Side-chain swaps in a minibinder for an RNA pseudouridylate synthase

The surface covered by this binder ran along an exposed beta strand and spread onto neighboring loops, mixing open backbone with nonpolar and charged side chains. It belonged to an RNA pseudouridylate synthase from Schleiferilactobacillus.

Target sequence: MRAQLQAWRIPKKWIHFLRIERAVQVNGGYRSMHEMMRAGETVTLQFRNVEAAAQDYPGTEASRLSLCHDDPDVLVVDKPAGEKMHPNQVGEGGTLMNDAASYLRAQGAAAEMVHRLDQATSGAVLIAKNPLVVPLLNRQLAVKALHREYLAVVPATPVLPDQGHFTGPILHSPTDVRRRVVDEKNGQAADTEFRVLARSPRGQLLLLTLHSGRTHQIRVHLAHAGLPILGDPLYGPDADHVPADGMLLHAWRLTWETPLGFGRQTAVAPVPERFYATGFFPM

Starting minibinder, 93 residues: MPRKPRYDILIIFVIDEDGNTKRFTIKRNINAPDPRWYAFRKKKRPGSDEPVTLEVLGVREERRDDDYSDLIVRYRDPDGNIEENRFRWRRDR

Co-folded model of the target and the binder:
Amino acid sequence: MRAQLQAWRIPKKWIHFLRIERAVQVNGGYRSMHEMMRAGETVTLQFRNVEAAAQDYPGTEASRLSLCHDDPDVLVVDKPAGEKMHPNQVGEGGTLMNDAASYLRAQGAAAEMVHRLDQATSGAVLIAKNPLVVPLLNRQLAVKALHREYLAVVPATPVLPDQGHFTGPILHSPTDVRRRVVDEKNGQAADTEFRVLARSPRGQLLLLTLHSGRTHQIRVHLAHAGLPILGDPLYGPDADHVPADGMLLHAWRLTWETPLGFGRQTAVAPVPERFYATGFFPM
Amino acid sequence: MPRKPRYDILIIFVIDEDGNTKRFTIKRNINAPDPRWYAFRKKKRPGSDEPVTLEVLGVREERRDDDYSDLIVRYRDPDGNIEENRFRWRRDR
């Protein structure tokens, strides 16, 4: 029994809980952790009264969701640029998490936030469907098994090398609560890998891979390099005069390990239409 | 006062004759106004090689006594047969 649960990647803490609560059944009967498993058997793990990681989000409009992936453990949705991730006030609706909660209610599932995108960023967001999956996915973030790839368009100059890393440590701005800055002395470690996919007089198309997840990380790293993302409403040269939904930063591809099984999953948020005016993508 | 929702969660693994494992989950929000058991259902795509979550066809609860219920789960097994299994569930007190 124990060896089989470990092969299914059941956490050691859960195996301990299941043993104490006698919450493992085989073909509808209790089986101890010391007994052997056989082919053709059905194994049941029983978790009762499990507390959600977050408060219940009031649902608003499930029809607004663009789905990238939907399975028993996770939902991946394509967040539009300019949409808030989650409520900041009690009773607030109209956020991605509100819409996800409305969608998942029909499945008897929770909407549990694992990671977030900036309001101005579009693209793929992974949402856990129950409280048991949250710590499994948080571990994947911590050990970098959850792989996050972004597309961005930056100015044509200065010209970047074909690939590299931005590693400037990131700190809260001392003068603006909305901003982050690179601070070599007091910042938190950050690592953004990049590869230039294409170059034109209109800009440089970048593929970015996160090796850390600091607030505004890609935006701050690129702005510090003299290459603020085109349409960035906070770090760009015409900040506060550009649309909140015009930033050319898109969470393009997520790859994660199956939380309660084997294998890797990939979800893609399609390149949004606002990128087409750059000329890097065929219409 | 808003409380964090609480869930009963049942994770079921089926080991086929070849030793391959398939899994499905049923869950219930205990704090919902009408707490019912739900399962994820995904239509199998024709010709797909994707790992198949077992198709749960239904879940019903039969009360046995003050402390226990039976959860009766209908599902399609790996061979395509419809099976009905009974799982003893201790209600929380």

Every structure and every effect on binding described here came from a computer prediction, and none was measured. Each round made one or two swaps in the binder's template, meaning the best design up to that point, and was judged against it.

Round 1. The pair F40N and F87Q was strongly disfavored by the calculation. F40, in the binder's third strand, had rested against target D70, D71 and P72, while F87, in its sixth, had covered target T42 and T44. Neither amide held a steady contact. Losing broad aromatic surfaces probably explained the drop, though the cost could not be divided between the swaps. The starting design remained the template.

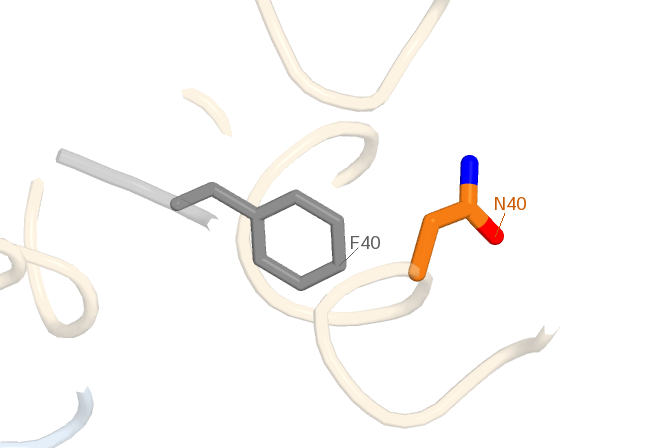
F40N, with the old binder laid onto the new pose, the old side chain gray and the new one orange; target residues, blue in other close-ups, were too distant to draw. Throughout, dashed lines are the polar contacts of just the one model drawn; the text counts only contacts that most of the models share.

Round 2. Swapping in K4S and T21V left the calculation indifferent. In the binder's opening loop, serine stayed against target E51 and also met A54. In the second strand, valine kept threonine's contact with target W8 but lacked the hydroxyl to hydrogen-bond to it. That bond appeared dispensable, and neither swap was kept.

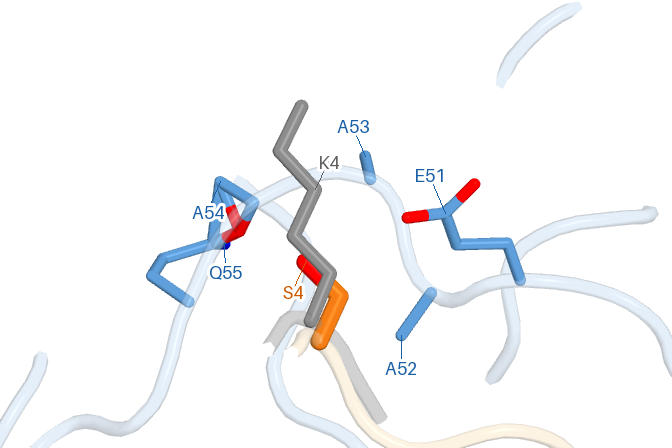
K4S beside target E51, A52, A53, A54 and Q55.

Round 3. F13Y, in the first strand, was neither favored nor disfavored. Tyrosine preserved the packing against target W8 and L45 and the backbone pairing with V43. It also reached target L260 and hydrogen-bonded to its backbone. The cost of taking a hydroxyl out of water may have offset the new bond, and the template stood.

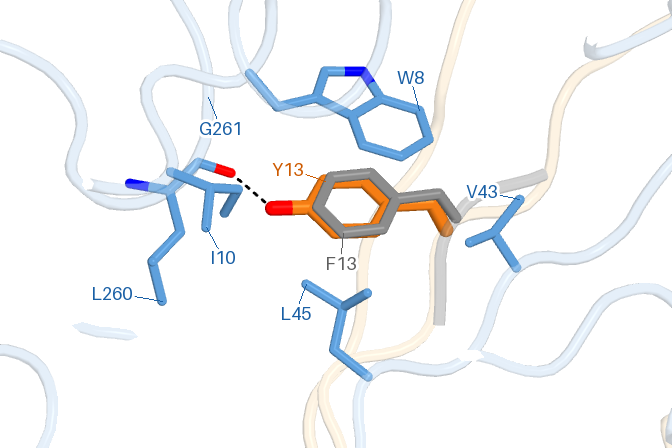
F13Y among target W8, I10, V43, L45, L260 and G261.

Round 4. R86K made no real difference to the calculation. This sixth-strand arginine had no lasting target contact, and lysine only grazed target G28. Keeping the same charge at the margin of the interface presumably changed too little to matter, so arginine stayed.

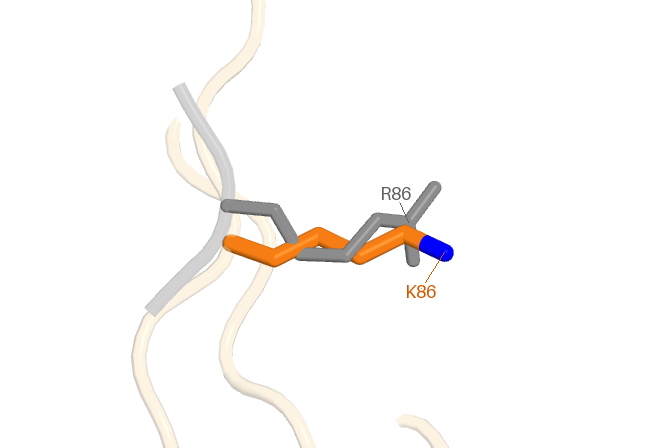
R86K, with no target residue near enough to draw.

Round 5. Together, I12P and Y38F came out level with the template and were set aside. Proline in the first strand, like isoleucine, only skimmed target T42, V43 and T44. In the third strand, phenylalanine lay against target Q107 and G108 as tyrosine had, suggesting that the hydroxyl was not needed there.

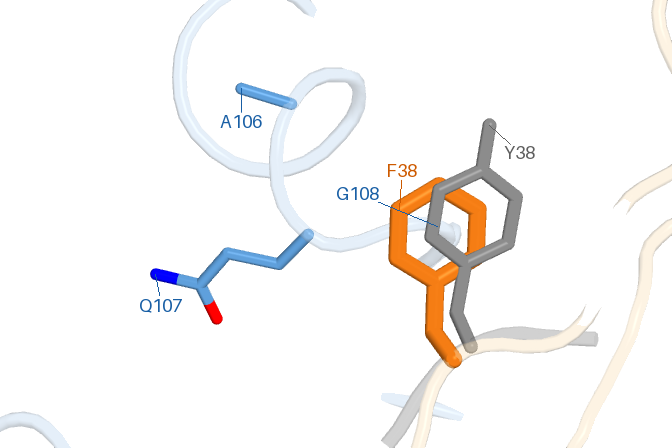
Y38F next to target A106, Q107 and G108.

Round 6. The calculation favored I12A, which became part of the template. Isoleucine had brushed target T42, V43 and T44, and alanine brushed just the last two, so local contacts did not explain the gain. Elsewhere, binder F13 picked up target I10 and L260, and binder R6 added a hydrogen bond to target N49, while some other contacts lapsed. Perhaps a small side chain let the strand settle differently, in a way that proline's constrained backbone had not allowed.

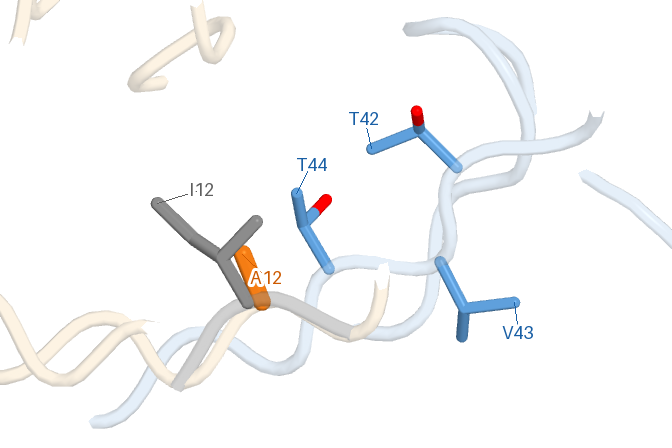
I12A alongside target T42, V43 and T44.

Round 7. P5H with R23M was disfavored by the calculation and dropped. Histidine in the opening loop retained the backbone bond to target A52, but its packing shifted from that residue to target A110. In the second strand, methionine still touched target L260 but gave up arginine's salt bridge to D73 and hydrogen bonds to the backbone of P259 and L260. Those polar losses were a plausible cause, although replacing the rigid proline could also have hurt.

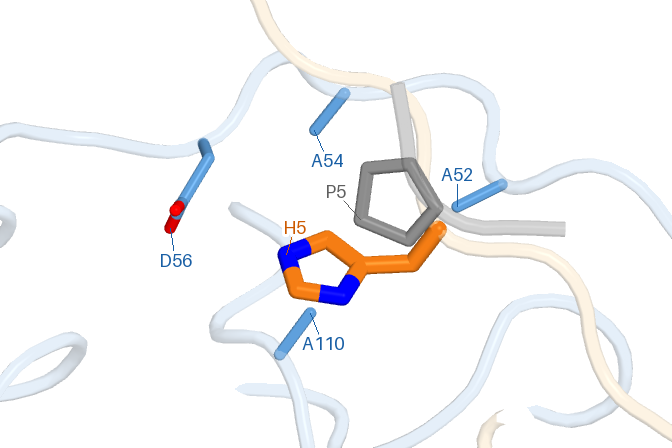
P5H with target A52, A54, D56 and A110.

Round 8. K27Q and K42F were favored by the calculation, and both joined I12A in the template. Glutamine in the second strand kept the hydrogen bond to target K129's backbone and traded packing on A109 for a bond to G108's backbone. In the third strand, phenylalanine surrendered lysine's salt bridges to target D71 and D73 and its hydrogen bond to Q265. It still lay against target D71, P72 and T258, and now met F262 too. A ring may have suited this proline and aromatic surface better than a charge did, but neither swap was tested alone.

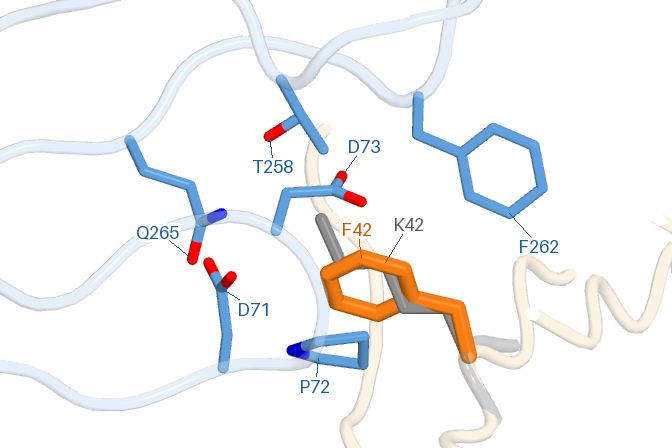
K42F amid target D71, P72, D73, T258, F262 and Q265.

Round 9. The calculation heavily disfavored Y7D with T25L, and the template was unchanged. Aspartate maintained the first strand's backbone bonds to target N49 and V50 but lost tyrosine's contacts with A110 and P131. Position 25, in the second strand, made only glancing contact near target D73 and N130 before and after. Putting a short, charged group where a ring had covered nonpolar surface seemed the likelier cause, though leucine could not be cleared.

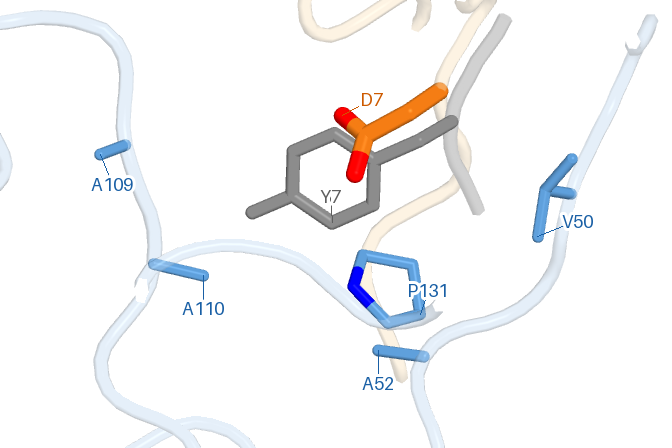
Y7D near target V50, A52, A109, A110 and P131.

Round 10. R88H drew no preference from the calculation and was not retained. Histidine in the sixth strand remained against target G28 without arginine's hydrogen bond to that backbone, and binder R90 lost its bond to target E21. Both bonds apparently contributed little.

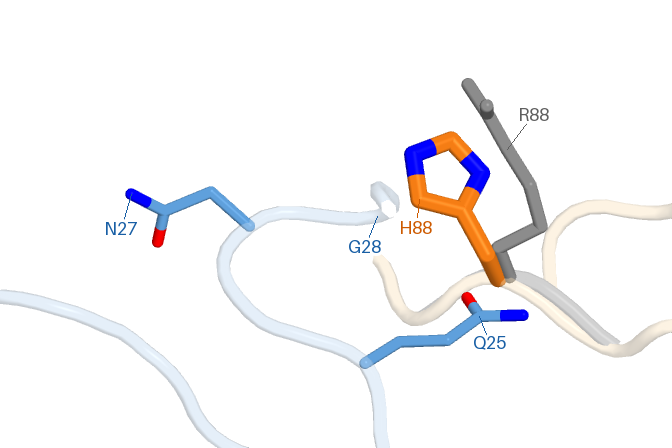
R88H beside target Q25, N27 and G28.

Round 11. With R6F, predicted binding was about the same. This first-strand arginine had formed a salt bridge with target E51, hydrogen-bonded to N49's backbone and touched V50. Phenylalanine kept only the packing on target N49 and E51. Binder K4 took up a salt bridge to target E51, which may have compensated. The template kept arginine.

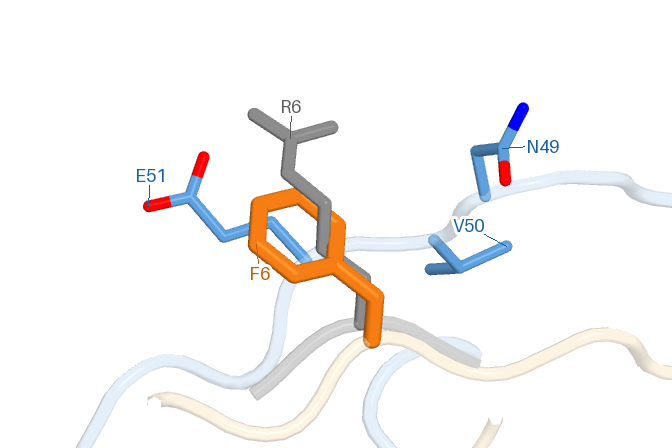
R6F with target N49, V50 and E51.

Round 12. I30H was neutral in the calculation and went no further. The loop isoleucine had leaned on target N49, whereas histidine scarcely reached it. That contact therefore seemed a minor one.

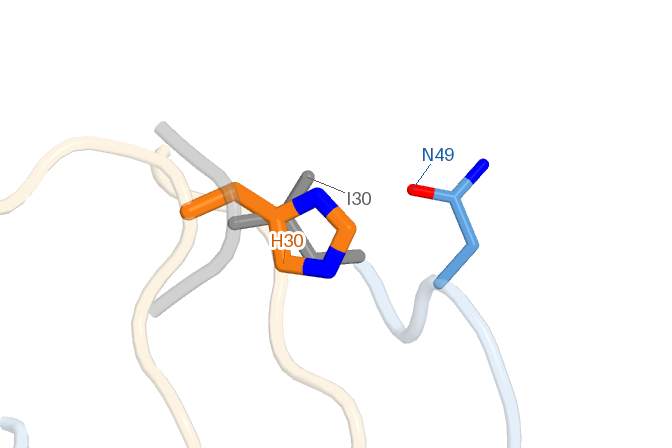
I30H and target N49.

Round 13. Combining Y38Q and T53D was disfavored by the calculation, so neither was adopted. Glutamine still contacted target Q107 and G108, but without the flat ring shared by tyrosine and phenylalanine. In a binder loop, aspartate loosened threonine's contact with target P72 and brought a negative charge near target D70. Poorer packing, charge repulsion or both could have been responsible.

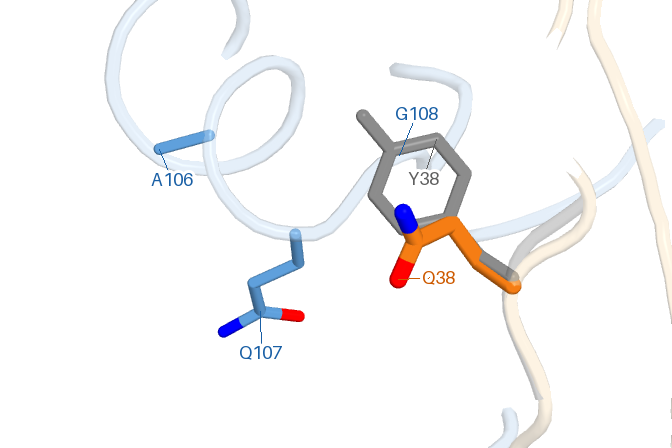
Y38Q next to target A106, Q107 and G108.

Round 14. F13V plus R41F left the calculation essentially unmoved, and the template held. Valine kept the backbone pairing with target V43 and the contact with W8, exchanging L45, L260 and F262 for M37. Position 41, in the third strand, hardly met target P72 with either side chain. New contacts from binder I15 to target R38 and A39 may have made up for the missing ring.

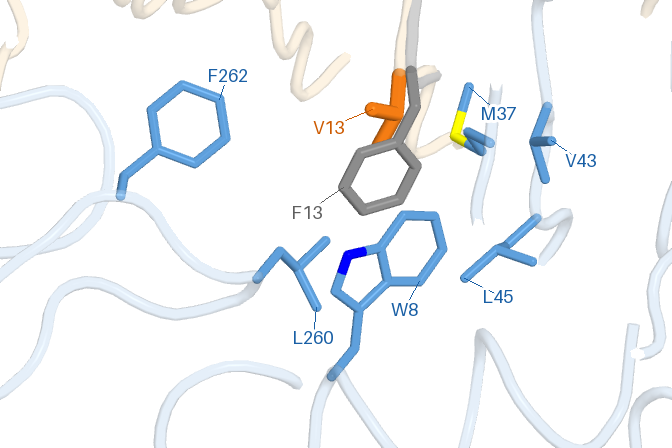
F13V among target W8, M37, V43, L45, L260 and F262.

The best design overall was the template from round 8, carrying I12A, K27Q and K42F. The calculation favored it over the start by a wide margin, and its interface was predicted with confidence.

Final sequence: MPRKPRYDILIAFVIDEDGNTKRFTIQRNINAPDPRWYAFRFKKRPGSDEPVTLEVLGVREERRDDDYSDLIVRYRDPDGNIEENRFRWRRDR

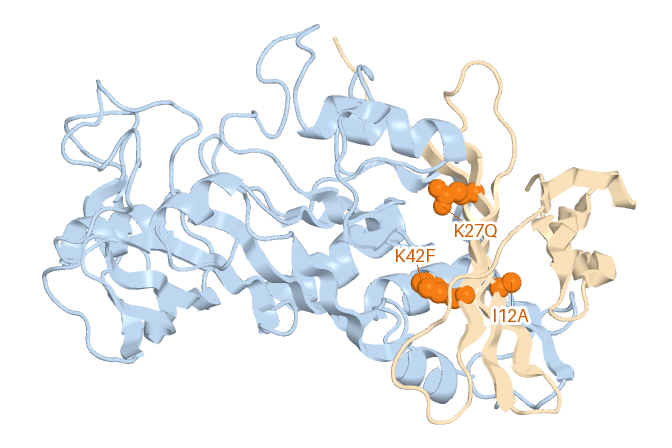
The whole final complex, with the target pale blue, the binder pale orange and the side chains that differ from the start as orange spheres.

For this target, the predictions favored a binder whose first strand paired backbone to backbone along target G40 to V50, with aromatic side chains covering the surrounding surface. These included binder Y7 on target A110 and P131, binder F40 and F42 around target P72, and binder F87 on target T42 and T44. Either tyrosine or phenylalanine served at binder position 38. The preferred design also had Q27 bonding to target loop backbone and R23 pairing with target D73. All of these preferences were inferred from paired swaps, and only alanine at position 12 was favored in isolation.

Binder positions 4, 6, 13, 21, 30, 41, 86 and 88 tolerated the replacements tried. The combinations to avoid, according to the predictions, were those that put polar side chains in place of the rings at 7, 38, 40 and 87, set an acid at 53 near target D70, or removed P5 and R23 together.